# Mutating an antibody Fv against ferredoxin

Target, ferredoxin: MALVIQNQCIDIKDGICTTSCPVDCIYEGERMYYIHPTECIECGMCESICPVDAIRYDDELDAENAVFAQINREVFEDENGEIVEPGGWRKDDPPVPDHPKLADYARREPADQES

Starting Fv, numbered sequentially along each chain: VH: EVQLVQSGAEVKKPGASVKVSCKASGYDITDNIMYWVRQAPGQGLEWIGEIYKRTNSINFNEKFKSRATLTVDTSTSTAYLELSSLRSEDTAVYYCARWYPNIYWGQGTLVTVSS VL: DIQMTQSPSSLSASVGDRVTITCKASQNVNDPLAWFQQKPGKAPKGLIRSASSLQSGVPSRFSGSGSGTDFTLTISSLQPEDFATYYCQQTLRIPYTFGQGTKVEIK

The predicted pose of the binder on its target:
Amino acid sequence: MALVIQNQCIDIKDGICTTSCPVDCIYEGERMYYIHPTECIECGMCESICPVDAIRYDDELDAENAVFAQINREVFEDENGEIVEPGGWRKDDPPVPDHPKLADYARREPADQES
Amino acid sequence: EVQLVQSGAEVKKPGASVKVSCKASGYDITDNIMYWVRQAPGQGLEWIGEIYKRTNSINFNEKFKSRATLTVDTSTSTAYLELSSLRSEDTAVYYCARWYPNIYWGQGTLVTVSS
Amino acid sequence: DIQMTQSPSSLSASVGDRVTITCKASQNVNDPLAWFQQKPGKAPKGLIRSASSLQSGVPSRFSGSGSGTDFTLTISSLQPEDFATYYCQQTLRIPYTFGQGTKVEIK
Repeated sequence: MALVIQNQCIDIKDGICTTSCPVDCIYEGERMYYIHPTECIECGMCESICPVDAIRYDDELDAENAVFAQINREVFEDENGEIVEPGGWRKDDPPVPDHPKLADYARREPADQES
Repeated sequence: EVQLVQSGAEVKKPGASVKVSCKASGYDITDNIMYWVRQAPGQGLEWIGEIYKRTNSINFNEKFKSRATLTVDTSTSTAYLELSSLRSEDTAVYYCARWYPNIYWGQGTLVTVSS
Repeated sequence: DIQMTQSPSSLSASVGDRVTITCKASQNVNDPLAWFQQKPGKAPKGLIRSASSLQSGVPSRFSGSGSGTDFTLTISSLQPEDFATYYCQQTLRIPYTFGQGTKVEIK
């Protein structure tokens, strides 16, 4: 995986990163966005624009955030562990199901941006 | 309501294998991570491994990796732990636990290994 | 491996007491930290997830706090049914290790 969205996005979901992605590989879940590991072209624009600094290259993750490489990848895997490429995200697409490990992260109180 | 119902107590000889079942009801077993944990008599808790059936993602405590197998039968909503090459120190109560969204535990299965 | 150390290992308390149990991790854990209650001969019961999130059906006298490496379970007014052993567990990195437990006994 090239770029990874981390815990800082959980319950914030600013979303500006989706406007910067030239291949539309950033997908909306209920609590965070997810970067598709094989659709991503490693351009880095999403990292530079994220206002909460939630995005890193997969080889630059801190130890406590390394699990997010798995989290971003597994939402796109089928029952055989194979990556499925939906072909890009659009704003009217239904959210991808959040990864179950997000339950380890406390919910932030809903704010204007999450209602 | 979520329920995890485990198979009954087992008595085994050293070198044998045991297969503990955990039947889940009240949720979709494929959309959650199932943990396996054990507790030796009078001792604390020890994590064995996890299975996320939706992606067939399986992770182990390295201590058990060579002897443990985790499976899920989706048609019966039943998770299984198989532990081979049993030793007397494997005598414990074995628990399944569902992590997401709330934490639920099975009632436990006592496995006694004695010659 | 991340080691989880609970303090105290045991304590004696009376009904109505405020009880505080601590859990210290050998490395930063932050959010993936849970607390369990276990009574003799019974399966553990989830109390707290995500360091501070109370599980459904758990009495409000239980609370969790902390981040980084230092975590606390508090029982604000101990009840007869609260005499049990309490465990913390980190779920940040495999193996998902438990603390050694804290036994809460009747004085």

All structures and binding effects here are computed rather than measured, and may be mistaken.

## Round 1: heavy Y52A + light R93W

Is this pair predicted to strengthen or weaken binding?

Result: It is predicted to weaken it greatly, and the starting design stays.

Heavy Tyr52 in CDR-H2 rests against target Pro100, while light Arg93 in CDR-L3 only grazes target Ala63. The variant cannot be placed reliably. Losing an aromatic ring against proline is a plausible cost, but the two mutations are not tested separately.

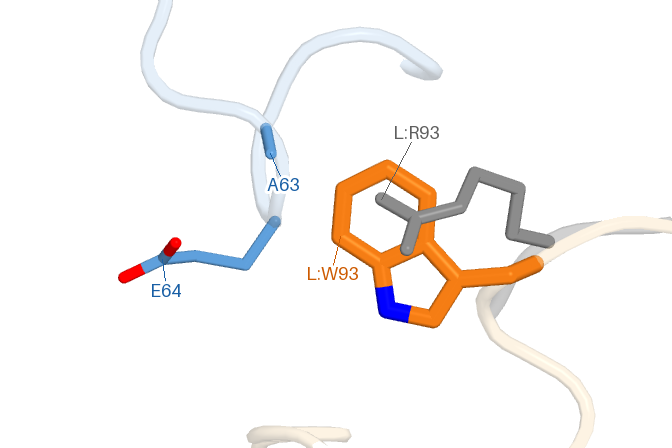
Light R93W laid onto the earlier pose near target Ala63 and Glu64, with the old side chain gray, the new one orange and target residues blue. Each close-up shows one of several predicted models, with close polar atoms joined by dashes; the description keeps to bonds found in a majority of the models.

## Round 2: heavy S57N + light Y96F

In which direction, if any, does binding move?

Result: Predicted binding moves sharply downward, so both mutations are dropped.

Heavy Ser57 hydrogen-bonds to target Glu74, and light Tyr96 to target Lys101. Phenylalanine lacks tyrosine's hydroxyl, and asparagine changes serine's reach. Either could matter, and the variant has no dependable pose to inspect.

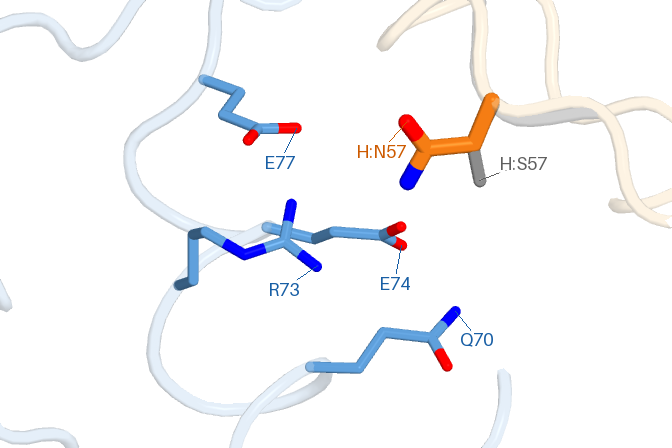
Heavy S57N on the earlier pose, near target Gln70, Arg73, Glu74 and Glu77.

## Round 3: heavy R54K + light T91S

Does this pair do anything to binding?

Result: Not really. It is predicted to be neutral and is not kept.

Heavy residue 54 bonds to target Glu79 backbone to backbone, which lysine does just as arginine does. Light Ser91 retains a hydroxyl and the hydrogen bond to target Asp104. Elsewhere, light Arg49 gains a salt bridge to target Asp104, while heavy Tyr100 leaves target Ala103.

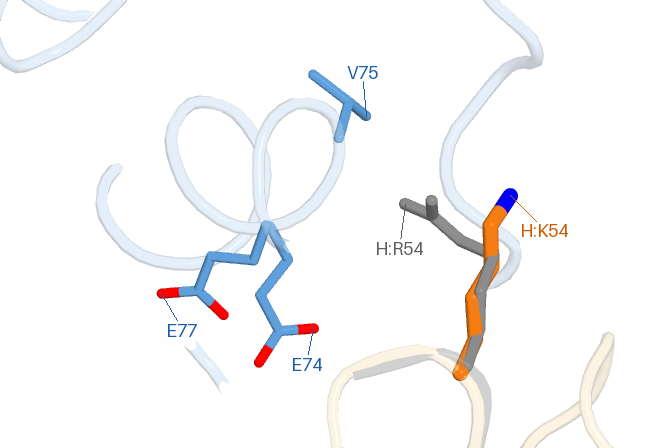
Heavy R54K with target Glu74, Val75 and Glu77.

## Round 4: heavy Y35F + light S50D

Is this pair a concern for binding, or not?

Result: It is. Binding is predicted to worsen greatly, and the pair is discarded.

Heavy Tyr35 scarcely reaches target Lys101, but light Ser50 in CDR-L2 hydrogen-bonds to the backbone of target Ala103, Asp104 and Tyr105. A carboxylate may be unwelcome beside backbone carbonyls and an acidic residue. With paired mutations and no trustworthy pose, that remains an inference.

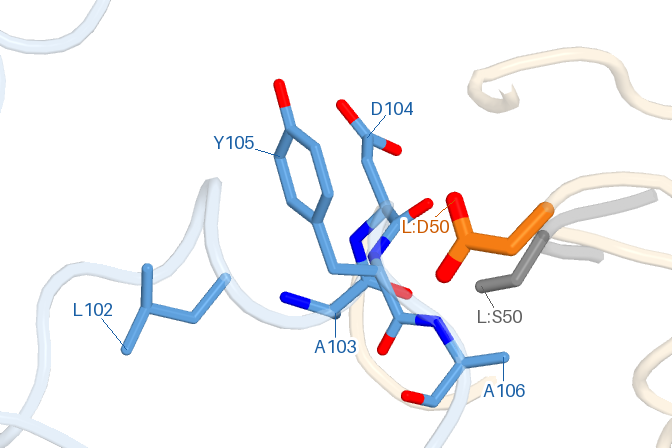
Light S50D on the earlier pose, beside target Leu102 through Ala106.

## Round 5: light T91Y

What verdict describes the predicted effect on binding?

Result: Decline. It is large, and light Thr91 stays.

This CDR-L3 threonine hydrogen-bonds to target Asp104, whereas the tyrosine variant finds no convincing pose. Since serine is tolerated, the site probably needs a hydroxyl on a short side chain.

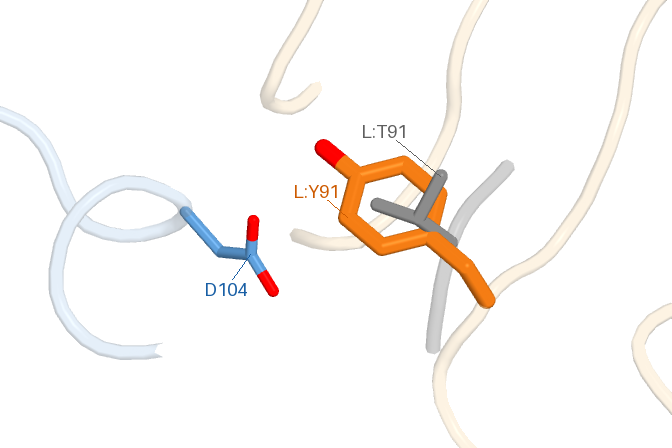
Light T91Y with target Asp104.

## Round 6: heavy S57R + light P32D

Does binding come through this pair intact?

Result: No, it is predicted to weaken severely, and neither mutation is kept.

Heavy Ser57 bonds to target Glu74, and light Pro32 in CDR-L1 lies against target Asp104 and Tyr105. Replacing proline with aspartate could loosen the loop and bring like charges together. The variant's placement is uncertain, however, and the arginine may contribute too.

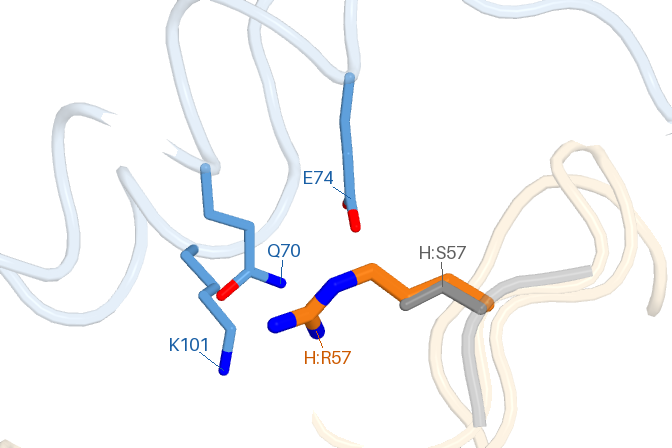
Heavy S57R on the earlier pose, near target Gln70, Glu74 and Lys101.

## Round 7: heavy Y52I + light Y96D

Should we expect stronger or weaker binding?

Result: Much weaker binding is predicted, so the starting design remains the best design so far.

The pair removes the heavy-chain ring against target Pro100 and the light-chain hydroxyl bonded to target Lys101. Aspartate could attract lysine but may be too short to reach it. No reliable pose emerges, and neither mutation can be singled out.

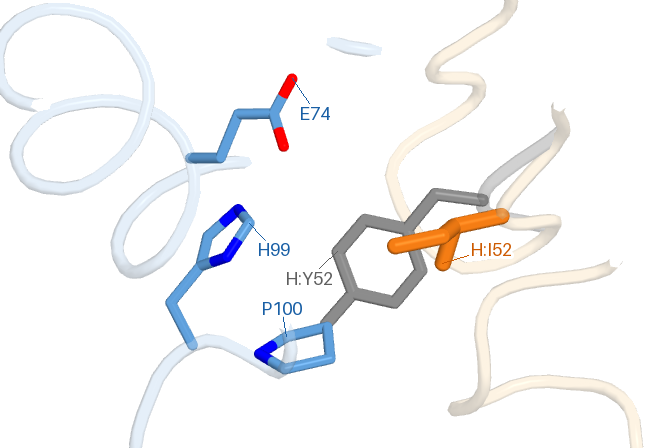
Heavy Y52I on the earlier pose, near target Glu74, His99 and Pro100.

## Round 8: light S50T

Which way, if either, does binding shift?

Result: Neither way in the prediction, and serine stays.

Light Thr50 sits against target Asp104, Tyr105 and Ala106 but loses serine's hydrogen bonds to the target backbone. Light Asn30 gains a hydrogen bond to target Glu64, and light Arg49 a salt bridge to target Asp104, which may offset the loss.

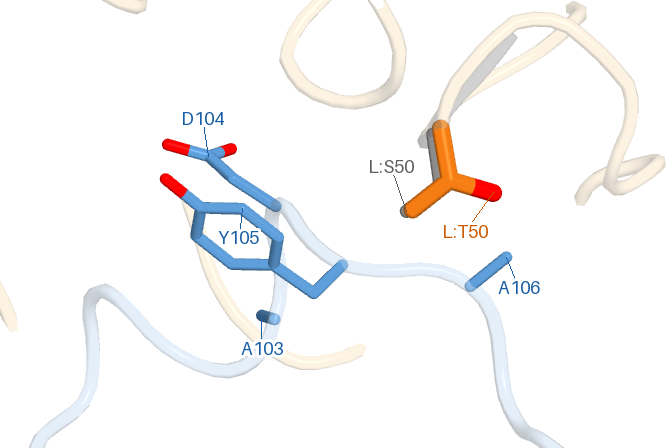
Light S50T with target Ala103 through Ala106.

## Round 9: light L92Y

Does this mutation affect binding at all?

Result: Yes, it greatly weakens predicted binding and is rejected.

Light Leu92 in CDR-L3 leans on Glu64 in a target helix. The larger, stiffer tyrosine may not fit there, although the variant's pose is too uncertain to show a cause.

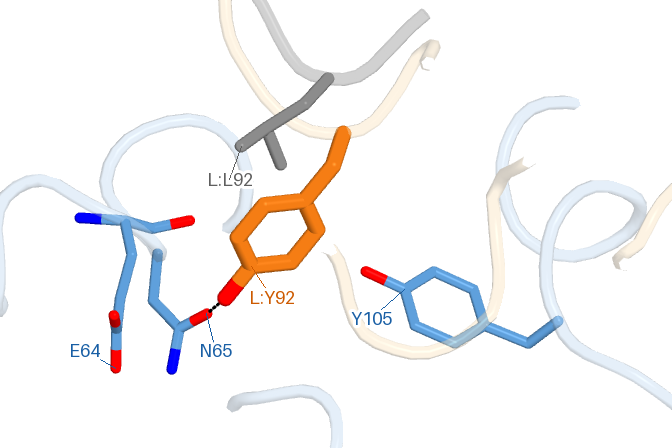
Light L92Y with target Glu64, Asn65 and Tyr105.

## Round 10: heavy Y35L + light N28R

Does this pair give any cause for concern?

Result: No, it seems to leave predicted binding alone. It is not carried forward.

Light Arg28 turns a marginal contact with target Glu64 into a salt bridge, while heavy Leu35 loses tyrosine's faint contact with target Lys101. The effects may cancel, or both may be small.

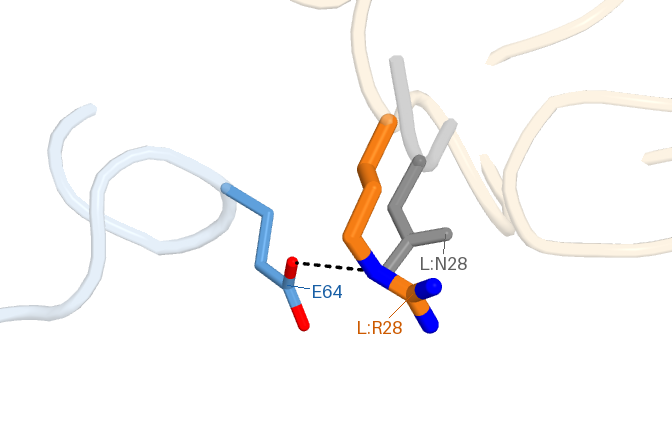
Light N28R with target Glu64.

## Round 11: heavy Y52W

What is the predicted consequence for binding?

Result: Improvement. This variant becomes the best design so far.

Heavy Trp52 keeps tyrosine's contact with target Pro100 and extends to target His99. Its broader ring probably covers this patch more fully. Heavy Asn56 also meets target Asn80, and light Arg49 forms a salt bridge with target Asp104.

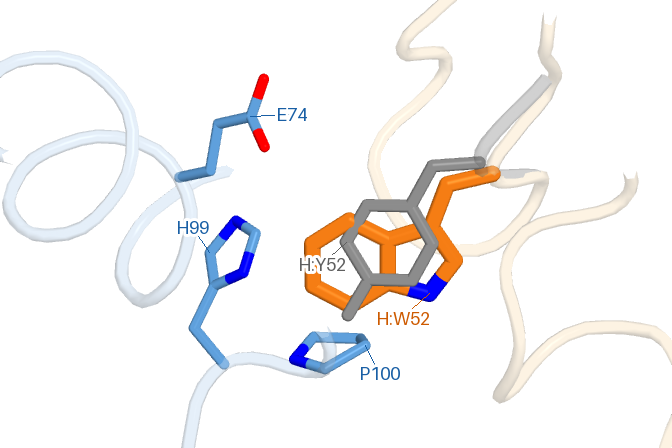
Heavy Y52W with target Glu74, His99 and Pro100.

## Round 12: heavy W52Y + heavy P101H

Is binding preserved with this pair?

Result: No, predicted binding falls steeply, so heavy Trp52 and Pro101 stay.

Back as tyrosine, heavy residue 52 loses target His99. Heavy His101 in CDR-H3 only brushes target Ala103, as proline does. Heavy Asn56 leaves target Asn80, and heavy Tyr100 leaves target Pro100 and Lys101. These losses apparently outweigh a hydrogen bond gained between heavy Trp99 and target Asp104.

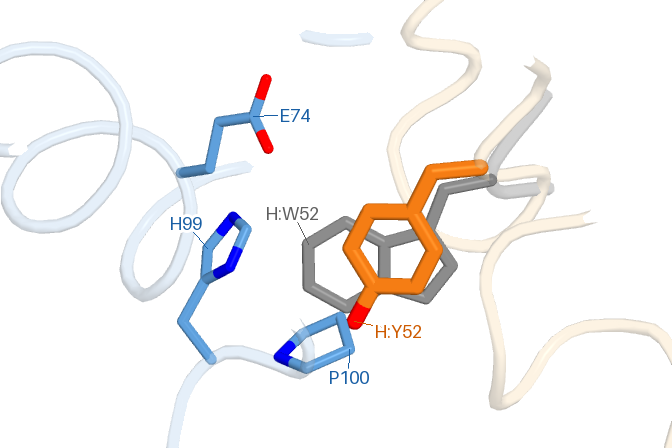
Heavy W52Y with target Glu74, His99 and Pro100.

## Round 13: heavy S57R

Is this mutation alone predicted to strengthen or weaken binding?

Result: It is predicted to weaken it, and serine stays.

Heavy Arg57 replaces a hydrogen bond to target Glu74 with salt bridges to target Glu74 and Glu77. However, heavy Arg54 loses its backbone bond to target Glu79, and heavy Thr55 and Asn56 part from target Glu77 and Asn80. The long side chain seems to gain charge pairing at the expense of the loop's fit.

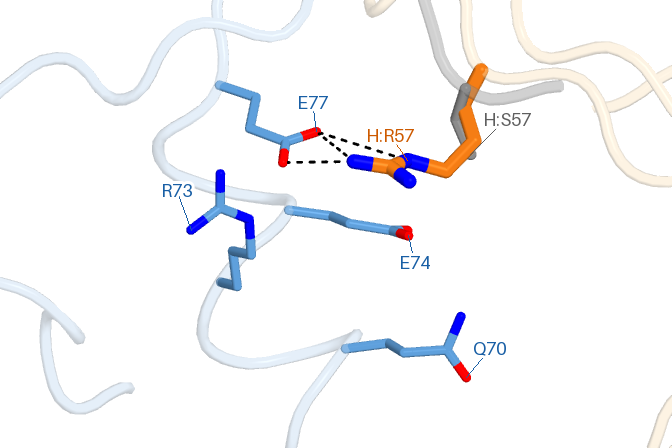
Heavy S57R with target Gln70, Arg73, Glu74 and Glu77.

## Round 14: heavy P101E + light D31E

What is the direction of any change in binding?

Result: Upward. Predicted binding improves, and both mutations join heavy Y52W in the best design so far.

Where proline only skims target Ala103, heavy Glu101 forms a salt bridge with target Arg107. Light Glu31 stays against target Tyr105 and, perhaps through its longer reach, adds a hydrogen bond to the backbone of target Ala106. Other light-chain contacts form with target Glu64, Asn65 and Asp104, while heavy Tyr100 loses target Lys101 and Asp104. The gain belongs to the pair.

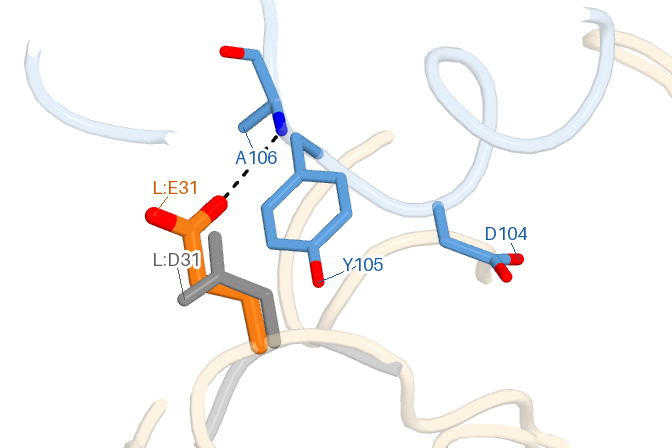
Light D31E with target Asp104, Tyr105 and Ala106.

## Round 15: heavy R54K

Does this mutation alone make any difference to binding?

Result: Not really. The prediction is about the same, and arginine stays.

The backbone hydrogen bond to target Glu79 persists, as in round 3. A main-chain contact is probably indifferent to a swap between similar side chains.

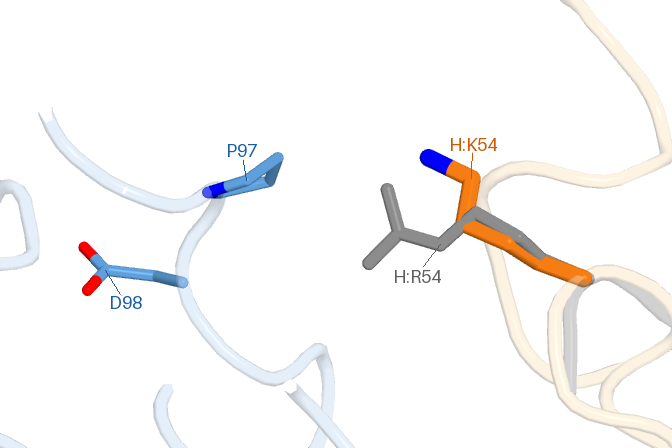
Heavy R54K with target Pro97 and Asp98.

## Round 16: heavy I33F + light R93F

Is this pair a concern for binding, or not?

Result: It is not. The pair is predicted to enhance binding and enters the best design so far.

Heavy Phe33 in CDR-H1 keeps isoleucine's contacts with target Pro100 and Lys101 and adds target His99. Light Phe93 settles against target Ala63 and Glu64, which arginine hardly reaches. Light Arg49 trades its bond to the backbone of target Ala103 for a salt bridge to target Asp104, and light Asn30 loses its bond to target Asn65. Fuller packing probably helps, though neither ring is tested alone.

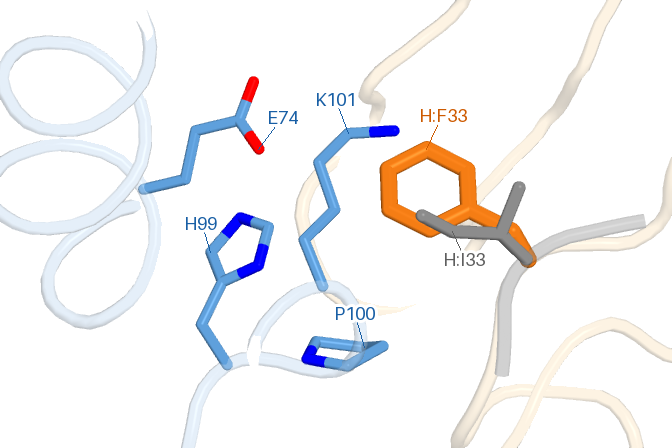
Heavy I33F with target Glu74, His99, Pro100 and Lys101.

## Round 17: heavy F33Q + heavy N56R

Which verdict sums up the predicted effect on binding?

Result: Decline. Neither mutation is kept.

Heavy Gln33 holds target Pro100 but loses target His99 and Lys101. Heavy Arg56 lies against target Glu79 and Asn80, just as asparagine does, and light Arg49 reverses its trade from round 16. The missing ring is a likely cause, but it is not isolated.

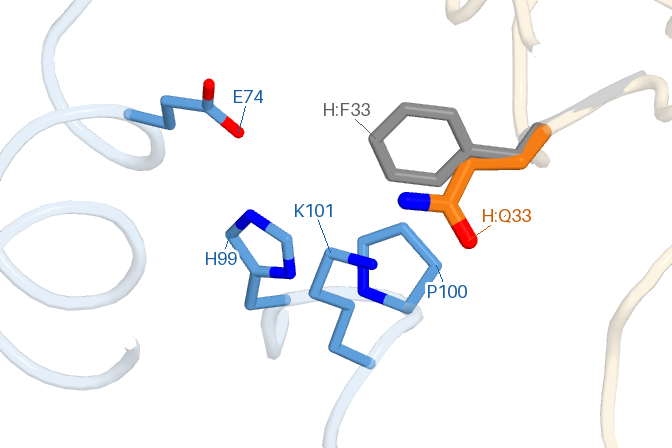
Heavy F33Q with target Glu74, His99, Pro100 and Lys101.

## Round 18: heavy T55V

Does binding stay intact with this mutation?

Result: Yes, it is predicted to stay about the same, and threonine is retained.

Heavy Val55 keeps the contact with target Glu77 and also meets target Glu74. Valine resembles threonine in shape, which suggests that the hydroxyl matters little here.

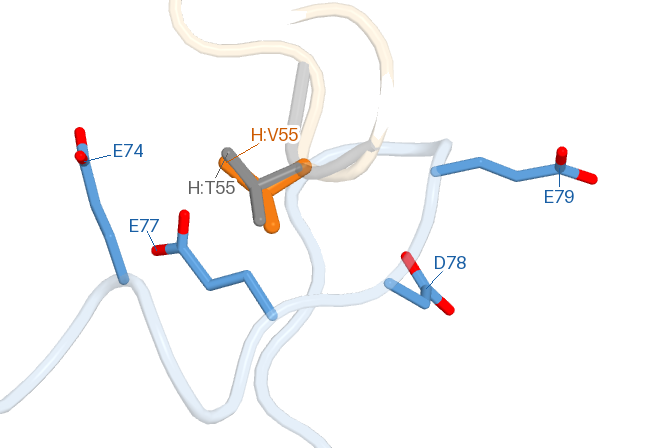
Heavy T55V with target Glu74, Glu77, Asp78 and Glu79.

## Heavy I33F + Y52W + P101E with light D31E + R93F

The best design overall: VH: EVQLVQSGAEVKKPGASVKVSCKASGYDITDNFMYWVRQAPGQGLEWIGEIWKRTNSINFNEKFKSRATLTVDTSTSTAYLELSSLRSEDTAVYYCARWYENIYWGQGTLVTVSS VL: DIQMTQSPSSLSASVGDRVTITCKASQNVNEPLAWFQQKPGKAPKGLIRSASSLQSGVPSRFSGSGSGTDFTLTISSLQPEDFATYYCQQTLFIPYTFGQGTKVEIK

It carries the mutations from rounds 11, 14 and 16. It is predicted to bind far better than the start, and its interface is modelled with confidence.

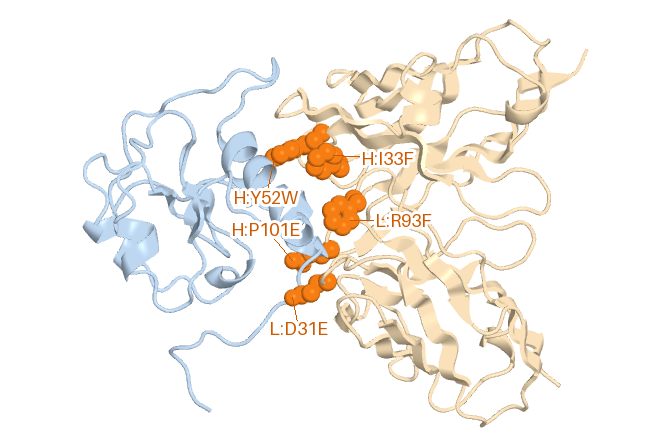
The final complex, with the target pale blue, the Fv pale orange and side chains that differ from the start as orange spheres.

## What this target wants from a binder

The predictions favor aromatic cover over target His99, Pro100 and Lys101, supplied by heavy Trp52 and Phe33. Only the tryptophan's benefit is shown on its own. Light Leu92 and Phe93 provide further packing around target Ala63, Glu64 and Val67.

They also favor matched polar partners. Target Lys101 takes a salt bridge from heavy Glu50 and a hydrogen bond from light Tyr96. Target Asp104 pairs with light Arg49 and a small hydroxyl side chain at light 91, and target Arg107 pairs with heavy Glu101. Light Glu31, Pro32 and a small, neutral residue at light 50 follow target Asp104 through Ala106. Heavy Ser57 suits a CDR-H2 loop lying close to target Glu74 through Asn80.

The predictions argue against tyrosine at light 91 or 92, and against arginine at heavy 57 despite its salt bridges. With less certainty, because these mutations come in pairs, they also disfavor aspartate at light 32, 50 or 96, losing the hydroxyl at light 96, and removing the ring at heavy 33 or 52.